Mutating an antibody Fv against a metal-binding protein from Aliivibrio

The target, an Aliivibrio metal-binding protein or one domain of it: MKQDIHGHVVLNMLLDTNVPLSYLALEEKIEAEFGSEVCFHTCSQQNLSLSELLEFLLSKRKIVEIESGLIANPDRICNH

The starting Fv: VH: QVQLVQSGAEVKKPGASVKVSCKGSGYSANKGSAHWVRQAPGQRLEWIGEILLLLGVTYYNQKFKGRVTLTVDISASTAYMELSSLRSEDTAVYYCARSYDDDRTEQDTYVWGQGTLVTVSS VL: DVVMTQSPLSLPVTPGEPASISCRSSQSLLLGNTNIYLNWYLQKPGQSPQLLIYGAFYRASGVPDRFSGSGSGTDFTLKISRVEAEDVGVYYCMQDLEIPFTFGQGTKVEIK

Modelled complex:
Amino acid sequence: MKQDIHGHVVLNMLLDTNVPLSYLALEEKIEAEFGSEVCFHTCSQQNLSLSELLEFLLSKRKIVEIESGLIANPDRICNH
Amino acid sequence: QVQLVQSGAEVKKPGASVKVSCKGSGYSANKGSAHWVRQAPGQRLEWIGEILLLLGVTYYNQKFKGRVTLTVDISASTAYMELSSLRSEDTAVYYCARSYDDDRTEQDTYVWGQGTLVTVSS
Amino acid sequence: DVVMTQSPLSLPVTPGEPASISCRSSQSLLLGNTNIYLNWYLQKPGQSPQLLIYGAFYRASGVPDRFSGSGSGTDFTLKISRVEAEDVGVYYCMQDLEIPFTFGQGTKVEIK
């Protein structure tokens, strides 16, 4: 039922767009690609909502929030 | 391994500004974040802020809003902290610390500079 | 701001004996279901702070196995199984979940 998506997919979406995305724009982009029934995981976290995933990525500085939206931090993105 | 060297001790008058530098060397000197932390005599450590070294994005402790500016010179691998409108209670040892993802375990590693004594006295 | 409260503030110890330091946060430091944003630092006399424990439980590189961390979302403990003379200094807990990141008051460990 729910598609389980690794957090790197979201990091790559932000890298690929190369522009800041609002939370809503990111949510719409995820829904368009994967549908509305999704959850997320990382190496250390399971069964996250998008908001929970973003909170984790923000806390690790893997993404940053600027006035125009969210961007990926290339310094903190590892090739897992 | 990363090493951090801070600029030397400063003696300042109230109302002046001070700019402390933190130069990194080693493999990961240009990556991650620089944090600034101070310790006044007999007091606990106090976080001042963080700057992301590549992006220049800053996070500040609101206690210092308007008086502190964090900057980075990527080409020199050097982070700076400038504190303006100095008062006697700003007398402290100021530390820089670098954090980066040293492996793929979603963990941060921290390296600290040696500290810079800033004395504010009339 | 997240308030970090340590006890005791002064801990005289006898070498070879165990020591235990408590830290309490004013709100949970658990993010999601596994990540705890609680760190322990040691500041030896005349030195900058050094990381001992991150994520409440994990020893930093080079830290002897006599140091261990435990705890829950708001209550944390640092233990030294057998104190050595080189362990003297001030121990700080620190949270790095929410800005401003905050430290405890410090626990001064000294040989009695």
């Amino acid at each position: 039922m729910k598609q389980d998506i690794h957090g790197h997919v979201v990091l790559n979406m932000l890298l690929d767009t190369n522009v800041p995305l609002s939370y809503l724009a990111l949510e719409e982009k995820i829904e368009a690609e994967f549908g509305s029934e999704v959850c997320f995981h990382t190496c250390s976290q399971q069964n996250l909502s998008l908001s929970e995933l973003l909170e984790f990525l923000l806390s690790k500085r893997k993404i940053v929030e600027i006035e125009s939206g969210l961007i990926a931090n290339p310094d903190r993105i590892c090739n897992h | 391994q990363v090493q951090l060297v801070q600029s030397g001790a400063e003696v300042k008058k109230p109302g002046a500004s001070v700019k402390v530098s933190c130069k990194g060397s080693g493999y990961s000197a240009n990556k991650g974040s620089a944090h600034w932390v101070r310790q006044a005599p007999g007091q606990r450590l106090e976080w001042i802020g963080e700057i992301l070294l590549l992006l220049g994005v800053t996070y500040y402790n609101q206690k210092f809003k308007g008086r502190v500016t964090l900057t980075v010179d990527i080409s020199a691998s050097t982070a700076y902290m400038e504190l303006s409108s100095l008062r006697s209670e700003d007398t402290a040892v100021y530390y820089c610390a670098r954090s980066y993802d040293d492996d793929r375990t979603e963990q941060d590693t921290y390296v600290w500079g040696q500290g810079t004594l800033v004395t504010v006295s009339s | 701001d997240v308030v970090m409260t340590q006890s005791p503030l002064s801990l005289p110890v006898t070498p070879g004996e165990p020591a235990s330091i408590s830290c309490r946060s004013s709100q949970s430091l658990l993010l999601g279901n596994t990540n705890i944003y609680l760190n322990w630092y040691l500041q030896k006399p005349g030195q900058s702070p050094q990381l001992l424990i991150y994520g409440a439980f994990y020893r930093a590189s080079g830290v002897p196995d006599r140091f261990s961390g435990s705890g829950s979302g708001t209550d944390f403990t640092l233990k030294i199984s057998r104190v050595e003379a080189e362990d003297v200094g001030v121990y700080y807990c620190m949270q790095d979940l929410e800005i401003p990141f905050t430290f405890g008051q410090g626990t001064k460990v000294e040989i009695k």

The site combines a loop around T42 to Q46, the helical residues F56, S59 and K60, the adjoining R61 and K62, the strand residues V64 and I71, and a loop around N73 to R76. With K60, R61, K62 and R76, it is rich in positive charge. At the start, CDR-H2 lies against R61, V64 and N73 to D75, CDR-H3 reaches from S44 to R76, and CDR-L1 covers S44, Q45 and the helix.

Every statement about binding here comes from a prediction, and the structures too are computed rather than measured. Antibody residues are marked VH or VL and numbered sequentially along each chain, while unmarked residues belong to the target. Each variant is compared with the template, the best design so far.

The first variant changes L to Y at position 55 of VH, and it comes out far behind in the prediction. In the template, this CDR-H2 leucine rests against N73. The variant cannot be placed reliably on the target, so it is only an inference that the larger, stiffer tyrosine fits poorly.

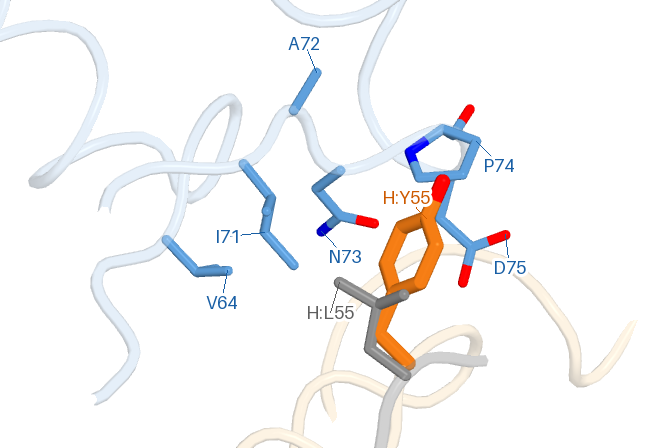
VH L to Y at position 55, overlaid on the template's pose near V64 and I71 to D75, with the old side chain gray, the new one orange and target residues blue. Only one of the repeated predictions is pictured each time, with dashes for its possible hydrogen bonds; the text follows the consensus of the predictions, so the two can differ.

For S to I at position 99 of VH, the predicted effect is negative. VH S99, in CDR-H3, hydrogen bonds to R76 through both backbone and side chain. The variant's binding geometry is uncertain, but isoleucine has no hydroxyl, so it probably deprives R76 of a polar partner.

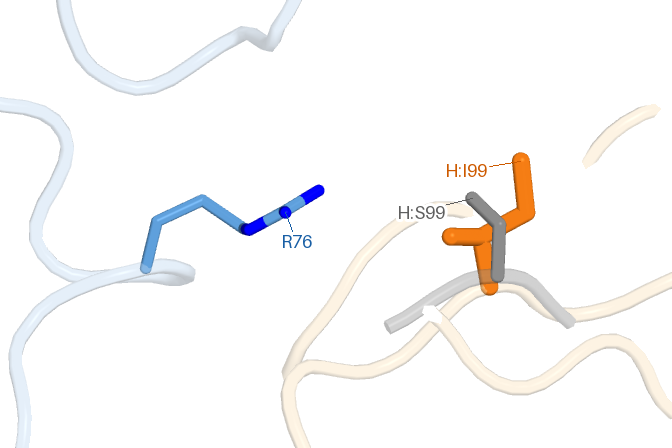
VH S to I at position 99, beside R76.

The next variant combines E to K at position 50 of VH, S to R at position 99 of VH and N to R at position 33 of VL. It falls far behind in the prediction. In the template, VH E50 forms a salt bridge with R61, VH S99 bonds to R76, and the backbone of VL N33 bonds to Q45. No trustworthy complex emerges for the variant. Positive charges facing arginines are a plausible problem, though no single mutation can be blamed.

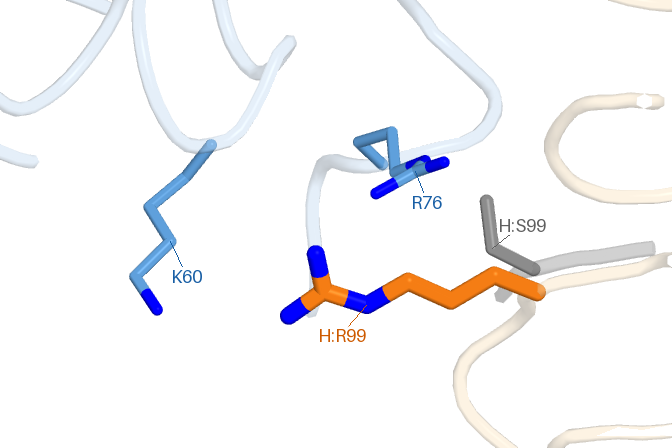
VH S to R at position 99, overlaid on the template's pose near K60 and R76.

Changing D to H at position 108 of VH has a strongly negative predicted effect. This CDR-H3 aspartate makes a salt bridge with R76, which a mostly neutral histidine cannot reproduce. The new contacts are unresolved, but the result suggests that the charge pair matters.

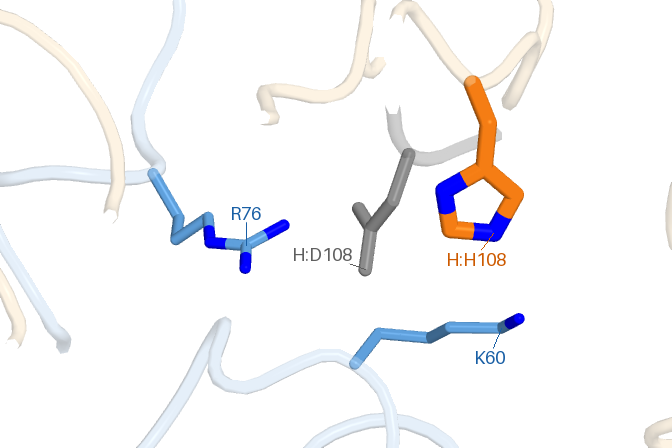
VH D to H at position 108, with K60 and R76.

A variant with L to A at position 54 of VH, R to E at position 104 of VH and T to S at position 34 of VL comes out ahead in the prediction. VH L54 lies against P74 and D75, whereas the alanine touches D75 and adds a backbone hydrogen bond to it. Next door, VH L55 gains contact with I71 and P74, as if the smaller neighbor lets CDR-H2 settle closer. VH R104 only grazes C43 and H80, and the glutamate finds no lasting partner, although its charge may suit the basic site. VL S34 keeps the threonine's hydrogen bonds to Q45 and the S44 backbone. The contributions cannot be separated, and all three mutations enter the template.

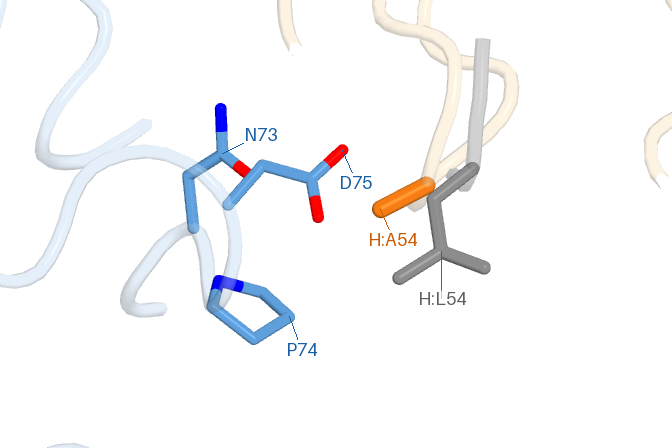
VH L to A at position 54, with N73, P74 and D75.

With Y to R at position 59 of VH, the design lands far behind in the prediction. The tyrosine lies against R61. Arginine keeps that contact but brings like charges together, the likely cause of the setback. VH E50 also loses its packing against R61, and VH L55 parts from V64.

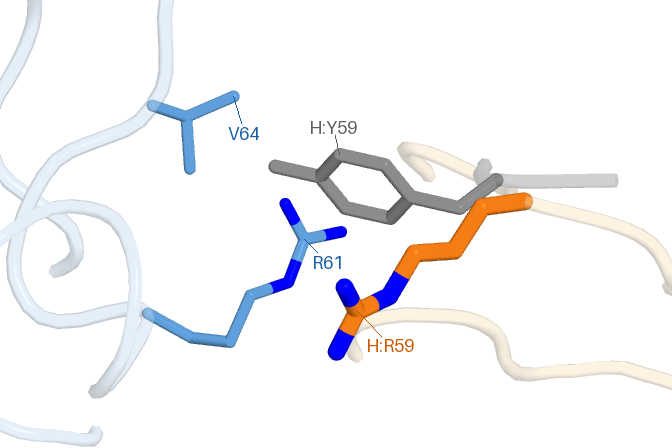
VH Y to R at position 59, with R61 and V64.

The mutation S to R at position 34 of VL has a negative predicted effect. The serine's hydrogen bonds to Q45 and the S44 backbone give way to simple contact with S44, and VH E106 loses a salt bridge to K62. Arginine's polar end is probably too far out to replace a short hydroxyl.

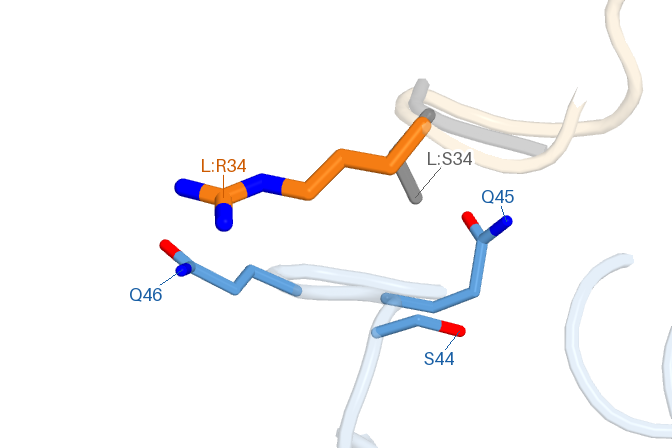
VL S to R at position 34, with S44, Q45 and Q46.

Three VH mutations come together next: N to T at position 30, Y to L at position 100 and E to D at position 106. The prediction puts this variant behind. VH position 30 merely brushes D75 either way, and VH position 100 gives up a marginal contact with R76. VH E106 is much more involved, bonding to T42, C43, S44 and K60, leaning on F56 and pairing with K62. Aspartate keeps the hydrogen bonds but loses the K62 salt bridge and the packing against C43, while VL S34 lets go of Q45. The shorter acid is a reasonable suspect, though this variant does not isolate it.

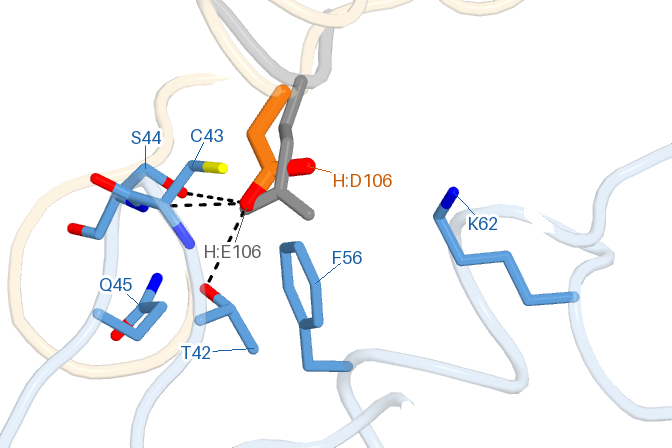
VH E to D at position 106, with T42 to Q45, F56 and K62.

For S to V at position 34 of VL, the predicted effect is strongly negative. Valine touches S44 without the serine's hydrogen bonds, and the bridge from VH E106 to K62 again disappears. Valine is close in shape to the original threonine, which does make those bonds, so the missing hydroxyl is a likelier explanation than size.

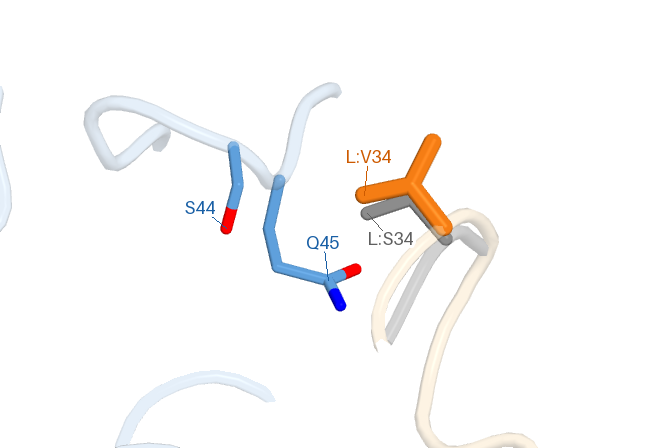
VL S to V at position 34, with S44 and Q45.

Combining L to Y at position 55 of VH, Y to H at position 59 of VH and Y to R at position 37 of VL leaves the design far behind in the prediction. In the template, VH L55 nestles among V64, I71, N73 and P74, VH Y59 covers R61, and VL Y37 meets S59 and K60. The variant has no dependable placement from which to read contacts. Tyrosine at VH position 55 is already costly alone, so this says little about the other mutations.

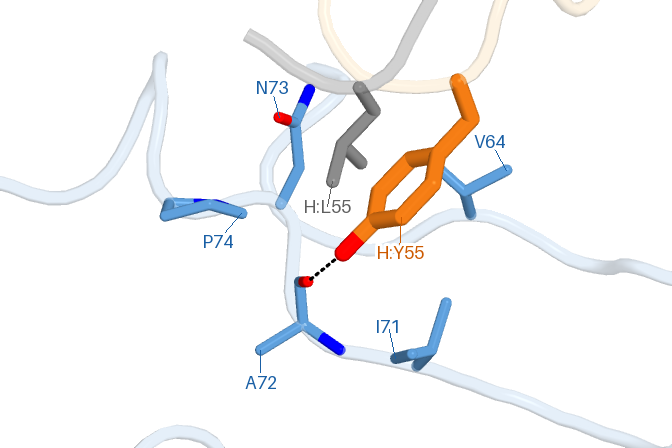
VH L to Y at position 55, with V64 and I71 to P74.

The predicted effect of D to L at position 101 of VH is positive. This CDR-H3 position trades a salt bridge with K62 for packing against R76. The VH G32 backbone gains a hydrogen bond to D75, and VH Q107 gains one to K60. In exchange, the hydrogen bonds from VH S33 to R76 and from VH A54 to D75 go, as does a salt bridge from VH D108 to K60. Arginine offers a hydrocarbon stem and a flat face as well as a charge, and K62 still has VH E106 as a partner, which may explain why the trade pays. The leucine joins the template.

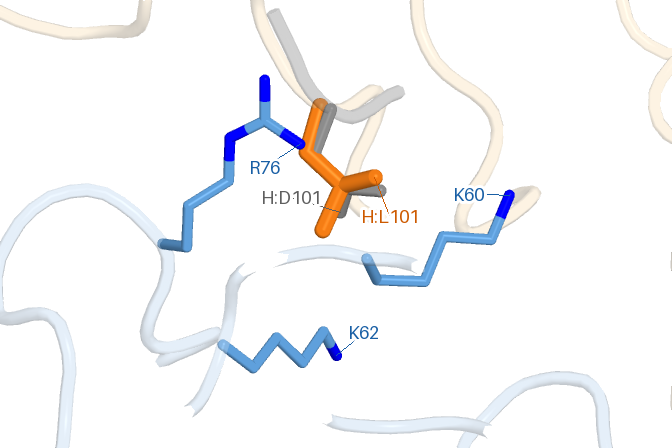
VH D to L at position 101, with K60, K62 and R76.

On its own, Y to R at position 37 of VL comes out far behind in the prediction. The tyrosine hydrogen bonds to S59 and lies against S59 and K60. Arginine retains the bond but loses the packing and sets a positive charge near K60, which probably repels it. Other contacts shift both ways, and the losses include VH L101 against R76 and VH Q107 with K60.

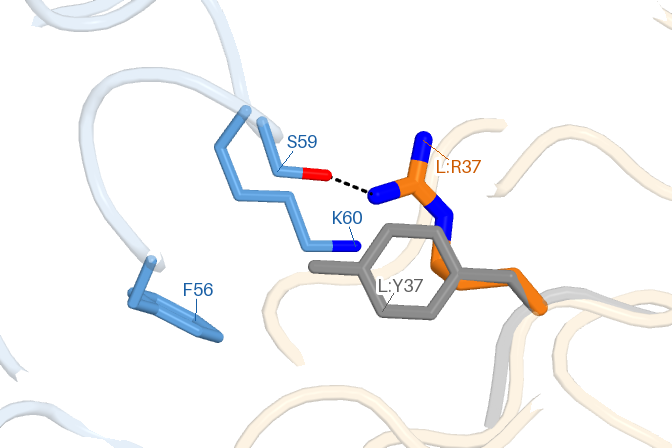
VL Y to R at position 37, with F56, S59 and K60.

Another variant carries N to R at position 30 of VH, S to W at position 33 of VH and N to Q at position 35 of VL, and its predicted effect is strongly negative. VH N30 and VH S33 only skim D75 and R76 respectively, while VL N35 bonds to S44 and Q45 and touches F56. Every replacement is larger, so crowding is possible, but without a reliable complex the cause stays open.

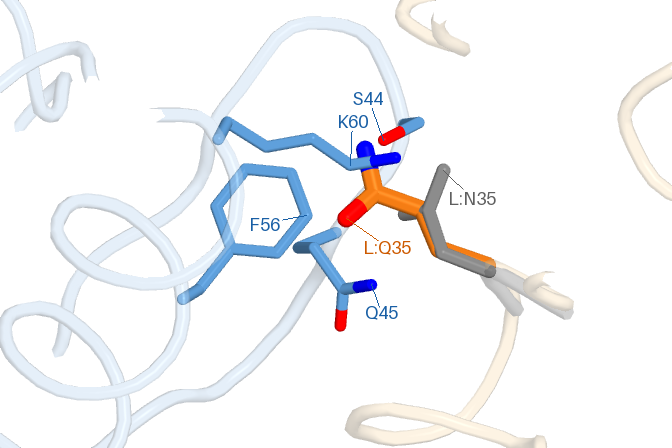
VL N to Q at position 35, overlaid on the template's pose near S44, Q45, F56 and K60.

Made alone, E to D at position 106 of VH ends up behind in the prediction. This time the aspartate keeps the K62 salt bridge, along with contacts to S44, F56 and K60. It loses the hydrogen bonds to T42 and the backbone of C43 and S44, and no longer packs against those last two residues. Both aspartate variants suggest that a side chain one carbon shorter cannot fully engage this loop and K62 at once.

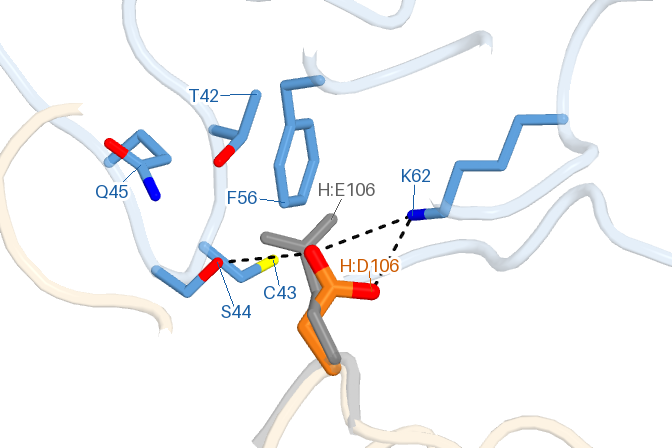
VH E to D at position 106, beside T42 to Q45, F56 and K62.

With Y to Q at position 37 of VL, the design comes out ahead in the prediction. Glutamine exchanges the tyrosine's packing and its bond to S59 for a hydrogen bond to K60. VL L31 shifts from E55 onto S59 and K60, VL S34 recovers a bond to Q45, and VL N35 leaves F56. The ring thus appears dispensable, and a neutral hydrogen bond acceptor seems to suit K60 where arginine does not. The glutamine is kept.

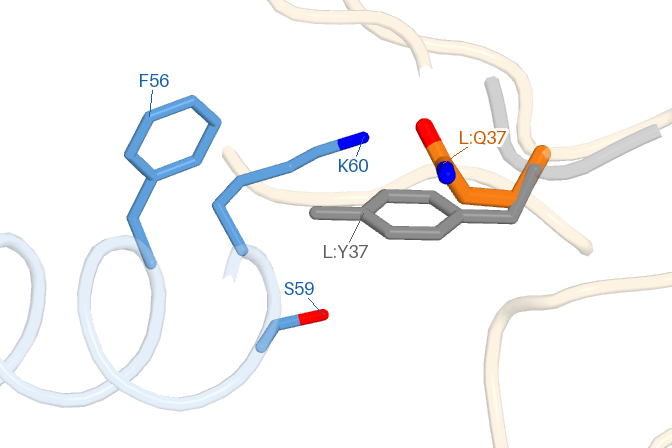
VL Y to Q at position 37, with F56, S59 and K60.

That variant is the best overall and stands far ahead of the starting Fv in the prediction. It carries VH A54, VH L101, VH E104, VL S34 and VL Q37.

Its sequence: VH: QVQLVQSGAEVKKPGASVKVSCKGSGYSANKGSAHWVRQAPGQRLEWIGEILLALGVTYYNQKFKGRVTLTVDISASTAYMELSSLRSEDTAVYYCARSYLDDETEQDTYVWGQGTLVTVSS VL: DVVMTQSPLSLPVTPGEPASISCRSSQSLLLGNSNIQLNWYLQKPGQSPQLLIYGAFYRASGVPDRFSGSGSGTDFTLKISRVEAEDVGVYYCMQDLEIPFTFGQGTKVEIK

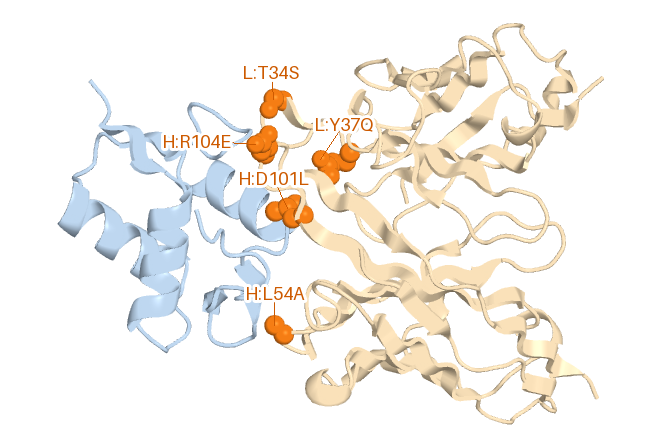
The whole final complex, with the target pale blue, the Fv pale orange and side chains that differ from the start as orange spheres.

Against this target, the predictions favor well-placed acids: VH E50 facing R61, VH D108 facing R76, and a full-length glutamate at VH position 106 spanning K62 and the T42 to S44 loop. They also favor packing, with leucine at VH position 55 against V64, I71 and P74, tyrosine at VH position 59 over R61, and leucine in preference to another acid at VH position 101. Alanine at VH position 54 and glutamate at VH position 104 are supported only as part of a group.

In CDR-L1, the favored pattern is VL L31 against the helix, accompanied by neutral polar side chains: a small hydroxyl at VL position 34 and the retained VL N35 for S44 and Q45, and glutamine at VL position 37 for K60. The predictions argue against tyrosine at VH position 55, removing the hydroxyl at VH position 99 or VL position 34, and especially adding positive charge beside the target's lysines and arginines.